Mutations in a helical minibinder against PagL

The starting design was a 70-residue minibinder with two helices, the second of which lay across the strands and loops of its target, the bacterial outer-membrane enzyme lipid A 3-O-deacylase (PagL).

Target sequence: MRWMLLPIVAVVALVHSEAKAEEPADTNGFLYELKGGILAHDVPNMWSSFSRERGIDLNLEAIFAPKVDVLGGSIRPALGGSFNVQGDTSKIYLDARYEYVFESEVYAAVGLGGAWHNGETSLVRNDRKALGSKLLFHIPVEIGYRFDPHHGLSVYFDHVSNAYTQDSNEGMDTLGIRYGYRF

Starting binder: HYSEEEAEEIREEHNRKALALSFKMDSAWKQLVEMAENGDGDKEKRISLQRQLAIAAALYGAEVVYYLAQ

A model of the two together, with the target as the first chain:
Amino acid sequence: MRWMLLPIVAVVALVHSEAKAEEPADTNGFLYELKGGILAHDVPNMWSSFSRERGIDLNLEAIFAPKVDVLGGSIRPALGGSFNVQGDTSKIYLDARYEYVFESEVYAAVGLGGAWHNGETSLVRNDRKALGSKLLFHIPVEIGYRFDPHHGLSVYFDHVSNAYTQDSNEGMDTLGIRYGYRF
Amino acid sequence: HYSEEEAEEIREEHNRKALALSFKMDSAWKQLVEMAENGDGDKEKRISLQRQLAIAAALYGAEVVYYLAQ
């Protein structure tokens, strides 16, 4: 329930606030932004309902400069990974990432893509998630603040699941904070 | 390695902090919605509420990471 407020705020802010036109920070190459963060692994009571795994993920993500402008924001490709420090499920992912920057320099982002993981596809242990497939849908949601043209901090959530295309689909959620450097 | 009593205290403190941050997020959200419904054009208030919401969300994320790292 608490996590659902972030996507709703992004939608309402788009409807009820004047958008700041997307102006890329000083980008002169292929890479738009690098993000790094610390995420809580397999958090309970979010999209996936329950947790079997634990620990912290180290997250790294590259957001690339090519974009499509839509409704005052931009869609960019993003490639990243979350690496569990306790040896539980790690993943790499590729997304289409939409970001909208408000006049306050707060931004909201949502994406859709695919994730590849090294975890379990069926229930083999009670302390490992049964994700149903090695390739999963990846849905990130993020709210952040750009405190200058190059630096930002954010809260980041993502969900992976096979959308019930397999017998097992326990899904997995991560939630944490990220720092971003825009070039 | 926490005793059962220590673990319960940590969980209760986490729940209190998470609930308080959830209320802050909800309050900022409701004020933004009310401004939109009333046609309130106060730009400085809108910017401040957007920032308050973002800060509360970040603190909530940090609290979750901190708790699950215990």

All structures and outcomes here were computed, and none rests on a measured affinity.

The early part of helix 2 made the polar contacts. Binder Arg46 formed a salt bridge with target Glu103, while binder Gln50 and Arg51 hydrogen-bonded to target Ser104. Further along, the interface turned hydrophobic: binder Ala54 met target Val106, binder Tyr60 and Val64 met target Leu175, and the end of the helix covered target Ile38, Leu39, Ala40 and Ile56. Helix 1 contributed Trp29. Each step below made one mutation in the incumbent, meaning the best design up to that point.

1. G61Q was predicted to bind far more loosely than the incumbent and was dropped. Binder Gly61 sat in helix 2, just grazing target Val155, Gly176 and Ile177. With glutamine there, the binder could not be placed reliably on the target. Glycine lets a helix approach a sheet very closely, so the likely trouble was a lack of room for the new side chain.

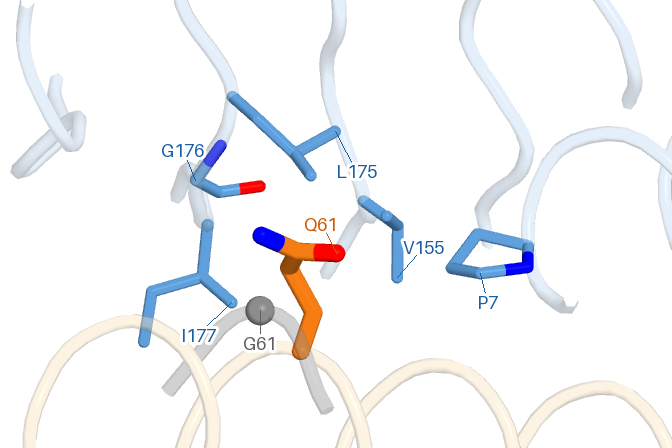
G61Q near target Val155, Gly176 and Ile177, with the old side chain in gray, the new one in orange and target residues in blue. Each close-up shows one of several predicted models, with close polar atoms joined by dashes; the text goes by what most predictions agree on, which may be fewer bonds.

2. According to the prediction, the R51Q variant bound far worse than the incumbent, which stayed. Binder Arg51, in helix 2, had hydrogen-bonded to the backbone of target Ser104 and rested against target Tyr145. Glutamine is shorter and uncharged, and may have been unable to do both jobs. The variant gave no trustworthy complex in which to check this.

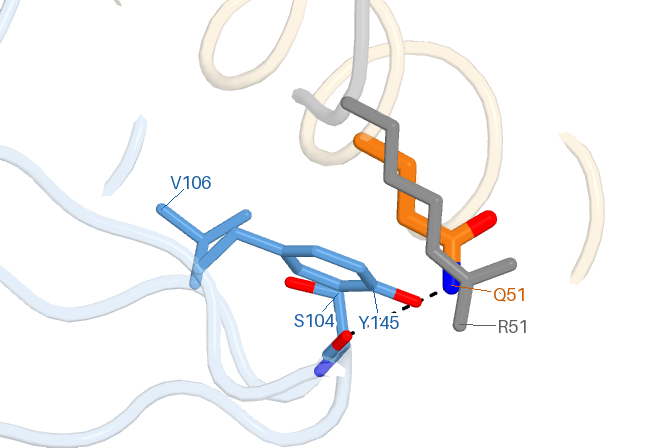
R51Q with target Ser104, Val106 and Tyr145.

3. Relative to the incumbent, W29I made the modelled interaction weaker, and tryptophan was retained. Binder Trp29 had leaned on target Val12, giving helix 1 its foothold. The isoleucine variant had no dependable binding arrangement. Isoleucine is also hydrophobic, so the reach and broad face of the indole ring may have been what mattered.

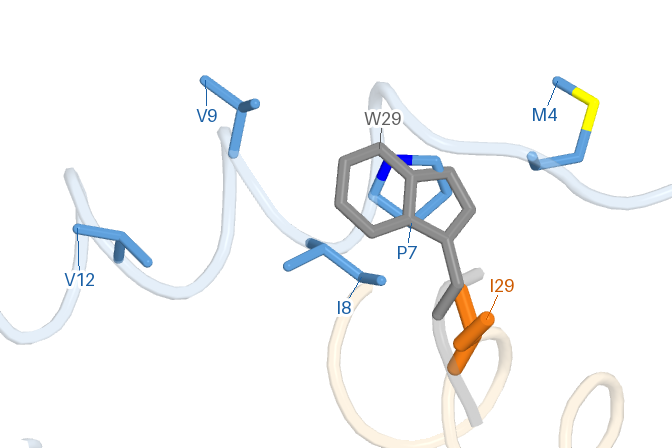
W29I with target Met4, Pro7, Ile8, Val9 and Val12.

4. A69L was expected to weaken binding severely and was not kept. Binder Ala69, near the end of helix 2, had touched target Ile56. Leucine beside isoleucine is reasonable chemistry, but the position of the whole binder became uncertain. A methyl group may already have filled the available space.

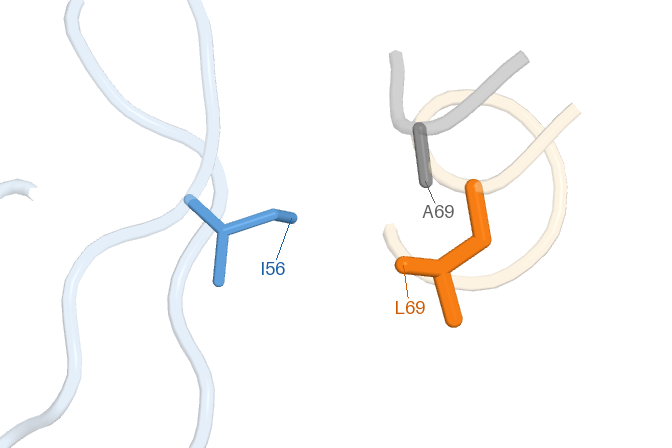
A69L beside target Ile56.

5. For L53F, the computed verdict was strongly stabilizing for binding, and this variant became the incumbent. Binder Leu53, in helix 2, had made no consistent target contact, and the phenylalanine only brushed target Ile143. More changed elsewhere: binder Ile55, Ala58 and Val65 picked up target Tyr145, Ser154 and Ala40, respectively, while binder Tyr60 lost target Leu175. The ring may have helped seat the helix on this hydrophobic surface, since its own light contact hardly explains so large a gain.

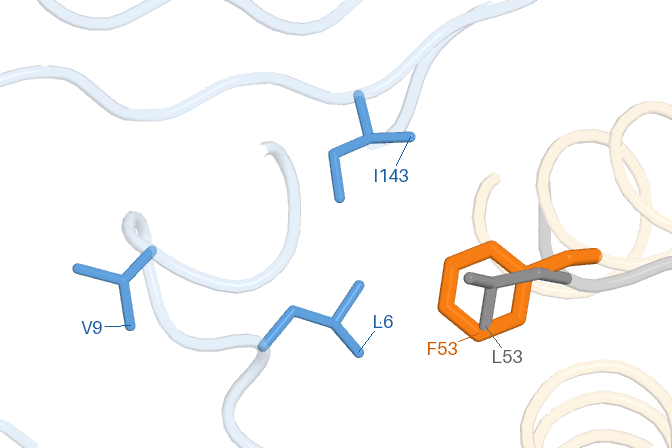
L53F with target Leu6, Val9 and Ile143.

6. K43R was indistinguishable from the incumbent in predicted binding, so lysine stayed. In the incumbent, binder Lys43, early in helix 2, lay against target Glu103 and formed a salt bridge with it. Arginine did the same. Either long, positively charged side chain apparently suited this acidic loop residue.

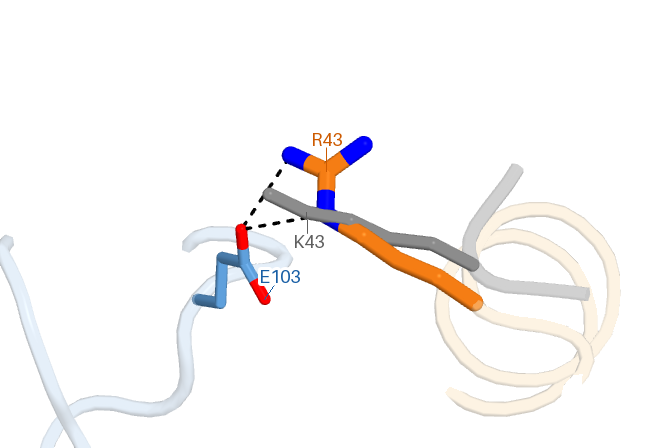
K43R beside target Glu103.

7. The S22I variant was predicted to bind worse than the incumbent and was set aside. Binder Ser22, in helix 1, had no regular partner, whereas isoleucine reached target Met1 and Met4. The binder shifted, bringing its Trp29, Gln50 and Phe53 against target Val11, Phe102 and Ile8, respectively. It also gave up the contacts that its Ile55, Ala58 and Val65 had gained in step 5. The new packing near the target's N-terminus seems to have come at the expense of helix 2's fit on the strands.

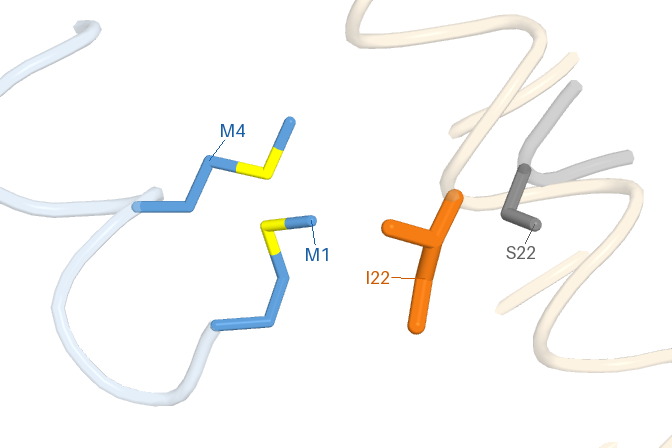
S22I with target Met1 and Met4.

8. R46Y made the computed interaction weaker than the incumbent's and was not carried forward. In the incumbent, binder Arg46 of helix 2 rested against target Ser17. Tyrosine kept that contact, touched target Glu18, and hydrogen-bonded to both Ser17 and the Glu18 backbone. Binder Gln50 also gained target Phe102. These added contacts do not explain the result, although removing a positive charge near target Glu18 and Glu103 could have been costly.

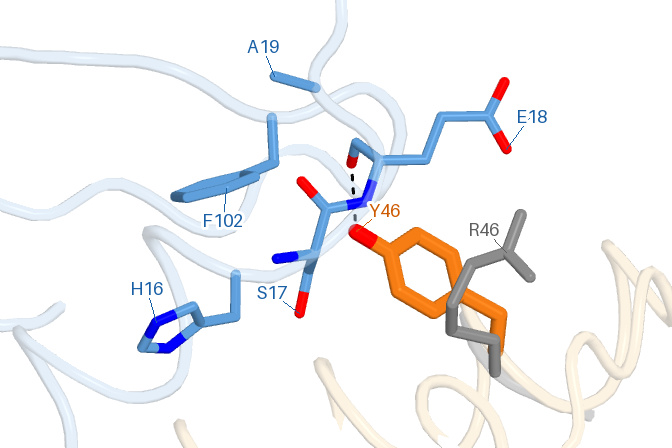
R46Y with target His16, Ser17, Glu18, Ala19 and Phe102.

9. A54V was expected to weaken binding greatly, and alanine remained. Binder Ala54, midway along helix 2, had sat against target Val106. Valine also reached target Ile143 and Gly144, but the binder moved, and its Ile55, Ala57 and Ala58 came away from target Tyr145, Val155 and Ser154. The branched side chain probably acted as a wedge, lifting the neighbouring stretch of helix off the sheet.

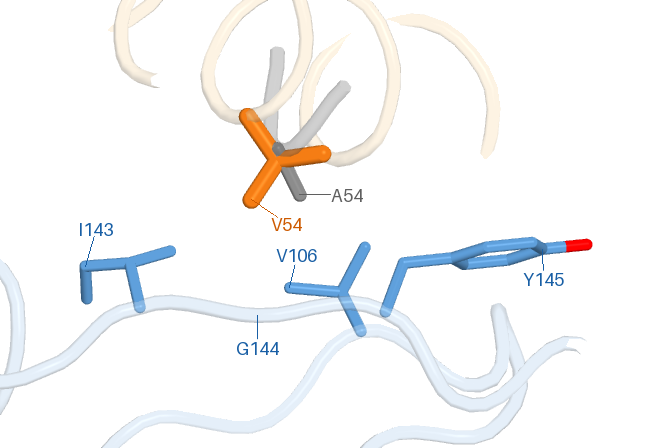
A54V with target Val106, Ile143, Gly144 and Tyr145.

10. The prediction for A18L was destabilizing for binding, so the incumbent stood. Binder Ala18, in helix 1, had touched target Met1, while the larger leucine found no lasting contact. The binder settled differently, with its Asp26, Gln50 and Tyr60 gaining target Trp3, Phe102 and Leu175. Binder Ile55, Ala57 and Ala58 lost the same strand contacts as in step 9, which suggests that the cost of this helix 1 mutation was paid partly along helix 2.

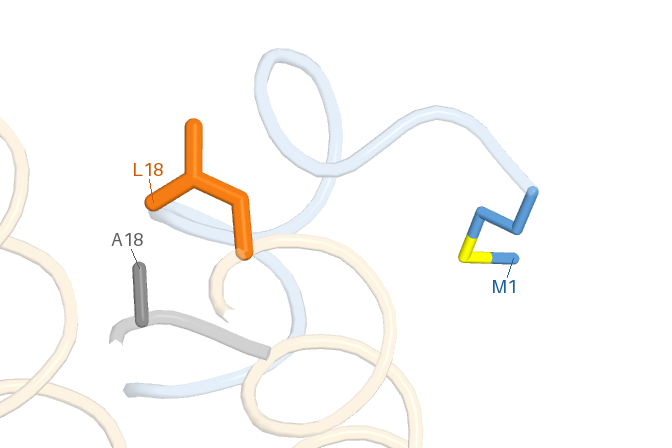
A18L and target Met1.

11. L68Q was predicted to bind more tightly than the incumbent and was carried forward alongside L53F. Binder Leu68, near the end of helix 2, had packed against target Trp3, Ala40 and Val43. Glutamine kept Ala40, met target Gly55 and Ile56, and hydrogen-bonded to the backbone of target His41 and Gly55. The binder shifted as well: its Gln50, Tyr60 and Val65 gained target Phe102, Leu175 and Gly176, while the step 5 contacts of its Ile55, Ala58 and Val65 disappeared. An amide can both donate and accept hydrogen bonds, and pairing with backbone groups that leucine could not satisfy plausibly outweighed those losses.

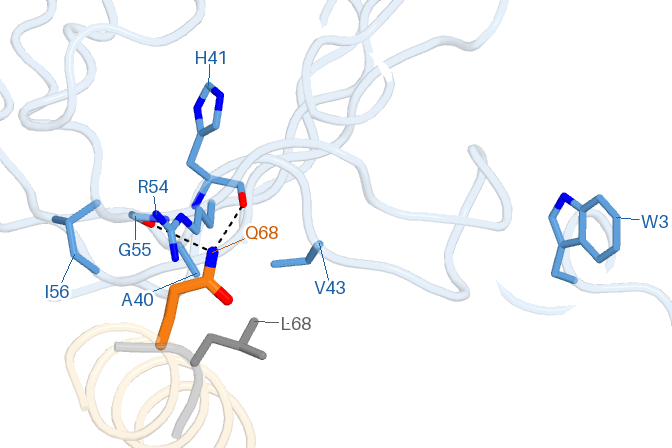
L68Q with target Trp3, Ala40, His41, Val43, Gly55 and Ile56.

12. According to the prediction, the Q50E variant bound much as the incumbent did, and glutamine was kept. Binder Gln50, in helix 2, hydrogen-bonded to target Ser17 and Ser104 and lay against target Phe102 and Ser104. Glutamate preserved all of this. The two side chains have nearly the same shape and both can accept hydrogen bonds from serine, which seemed to matter more than charge.

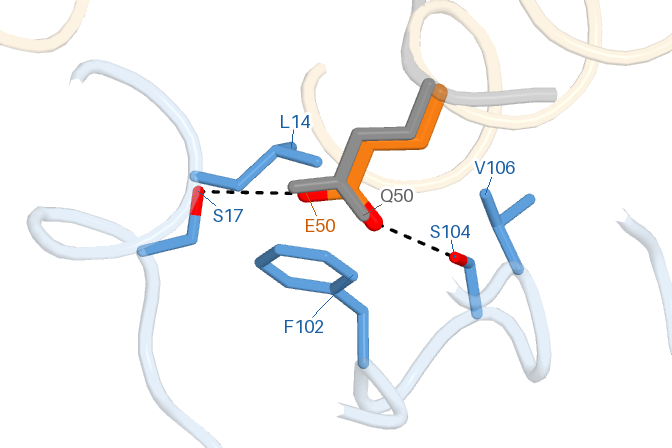
Q50E with target Ser17, Phe102 and Ser104.

13. Relative to the incumbent, G61L made the modelled interaction far weaker and was discarded. Binder Gly61 still skimmed target Val155, Gly176 and Ile177, and leucine left the binder without a convincing placement. A hydrophobic side chain thus fared as badly as the polar one in step 1, pointing to size as the problem. A residue with very little contact can matter because of the space it leaves.

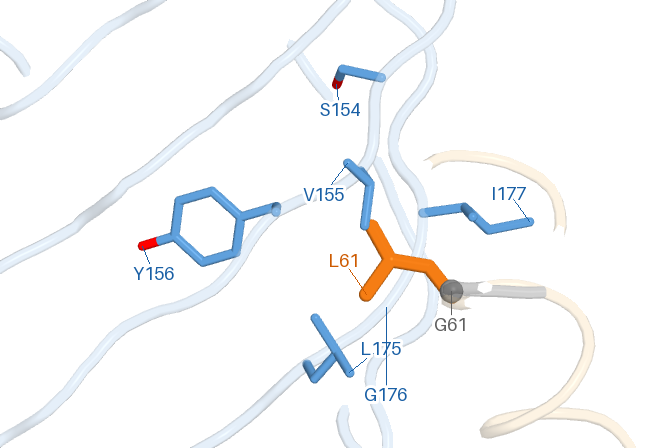
G61L laid onto the earlier design's pose, with target Val155, Gly176 and Ile177.

14. R51I was expected to weaken binding sharply, so arginine stayed. Binder Arg51 packed against target Ser104 and Tyr145 and hydrogen-bonded to the Ser104 backbone. Isoleucine retained the packing but could not make the hydrogen bond. Together with step 2, this suggested that the position needed arginine's long reach to the backbone, and perhaps its charge, since neither a shorter polar residue nor a hydrophobic one could stand in.

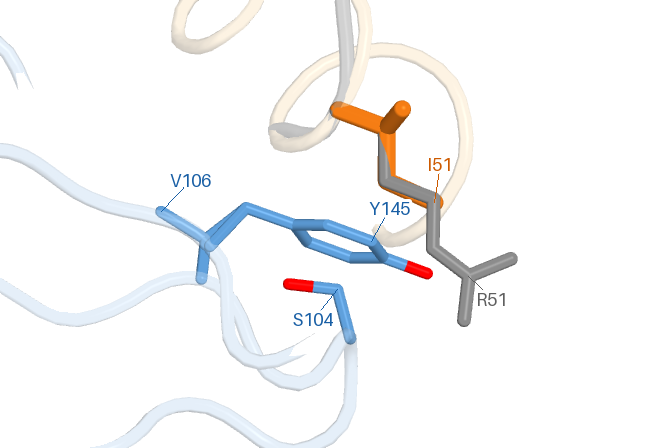
R51I with target Ser104, Val106 and Tyr145.

15. For I47M, the computed verdict was roughly neutral for binding, and the incumbent was unchanged. Binder Ile47, in helix 2, touched target Ser104. Methionine added target Glu103, and binder Gln50 gained target Val106. Extra contact between a flexible hydrophobic side chain and a polar loop was apparently worth little.

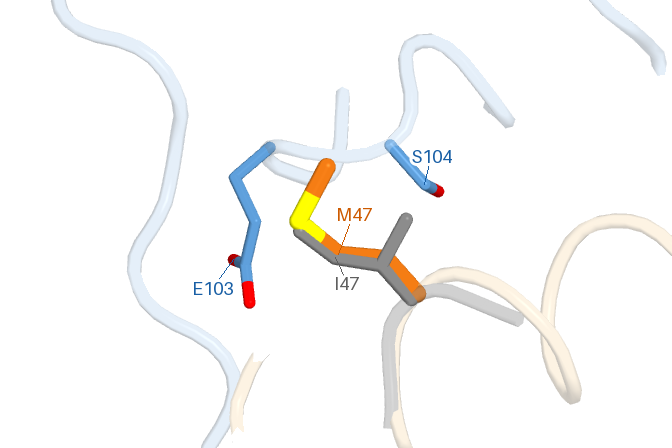
I47M with target Glu103 and Ser104.

16. A58I came out tighter than the incumbent in the prediction and joined L53F and L68Q. Binder Ala58, in helix 2, had only glancing contact with target Val155 and Ile177. Isoleucine packed against target Leu153 and Ser154, with no contacts gained or lost elsewhere. It probably filled a gap over the strand, burying hydrophobic surface without pushing the helix away.

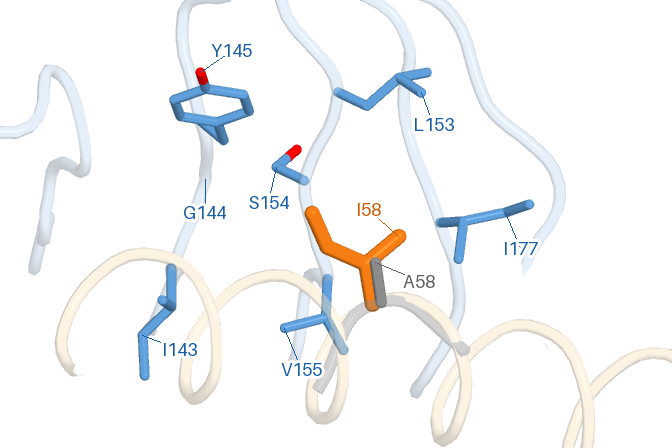
A58I with target Leu153, Ser154, Val155 and Ile177.

17. The A54L variant was predicted to bind worse than the incumbent and was dropped. Where binder Ala54 had touched only target Val106, leucine also reached target Ile143, Gly144 and Tyr145. However, binder Arg51 lost its packing against target Tyr145, and binder Val65 lost target Gly176. As with valine in step 9, added bulk appeared to displace other contacts. The penalty was smaller here, though the two mutations were made in different incumbents.

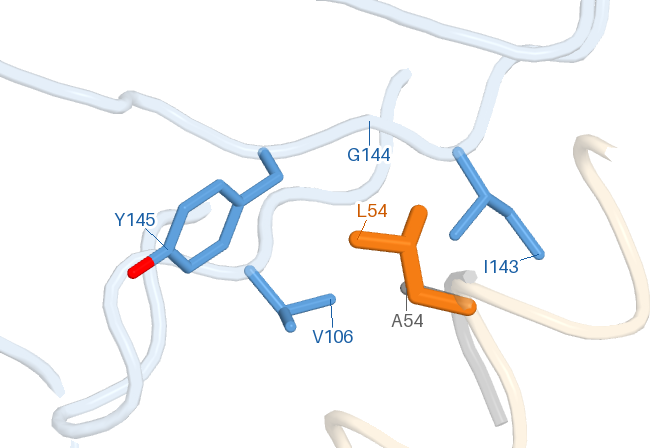
A54L with target Val106, Ile143, Gly144 and Tyr145.

The best design overall carried L53F, A58I and L68Q. It was predicted to bind far better than the start, and its interface was modelled with confidence.

Final binder: HYSEEEAEEIREEHNRKALALSFKMDSAWKQLVEMAENGDGDKEKRISLQRQFAIAAILYGAEVVYYQAQ

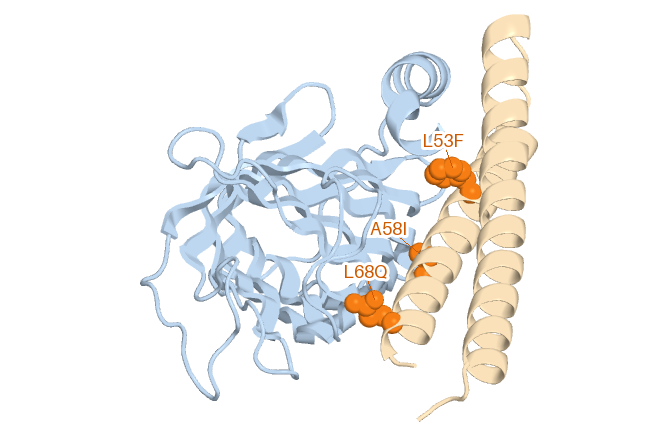
The whole final complex, with the target in pale blue, the binder in pale orange and the side chains that differ from the start as orange spheres.

Against PagL, the predictions favored a helix lying close along the strands, with a hydrophobic middle and polar anchors at both ends. In the middle, they preferred phenylalanine at binder position 53, by target Ile143, and isoleucine at 58, against target Leu153 and Ser154. Binder Tyr60, Ala62, Val64 and Val65 extended this surface but were not varied. One anchor was binder Arg51, bonded to the backbone of target Ser104, and the other was binder Gln68, bonded to the backbone of target His41 and Gly55. Keeping binder Trp29 and Arg46 was also favored. There was more freedom at binder positions 43 (lysine or arginine), 47 (isoleucine or methionine) and 50 (glutamine or glutamate).

The predictions disfavored added bulk where the helix already ran close to the target, so binder Gly61, Ala54 and Ala69 were best left small. They also disfavored larger hydrophobic residues at binder positions 18 and 22, which shifted the binder and cost helix 2 some of its contacts with the strands.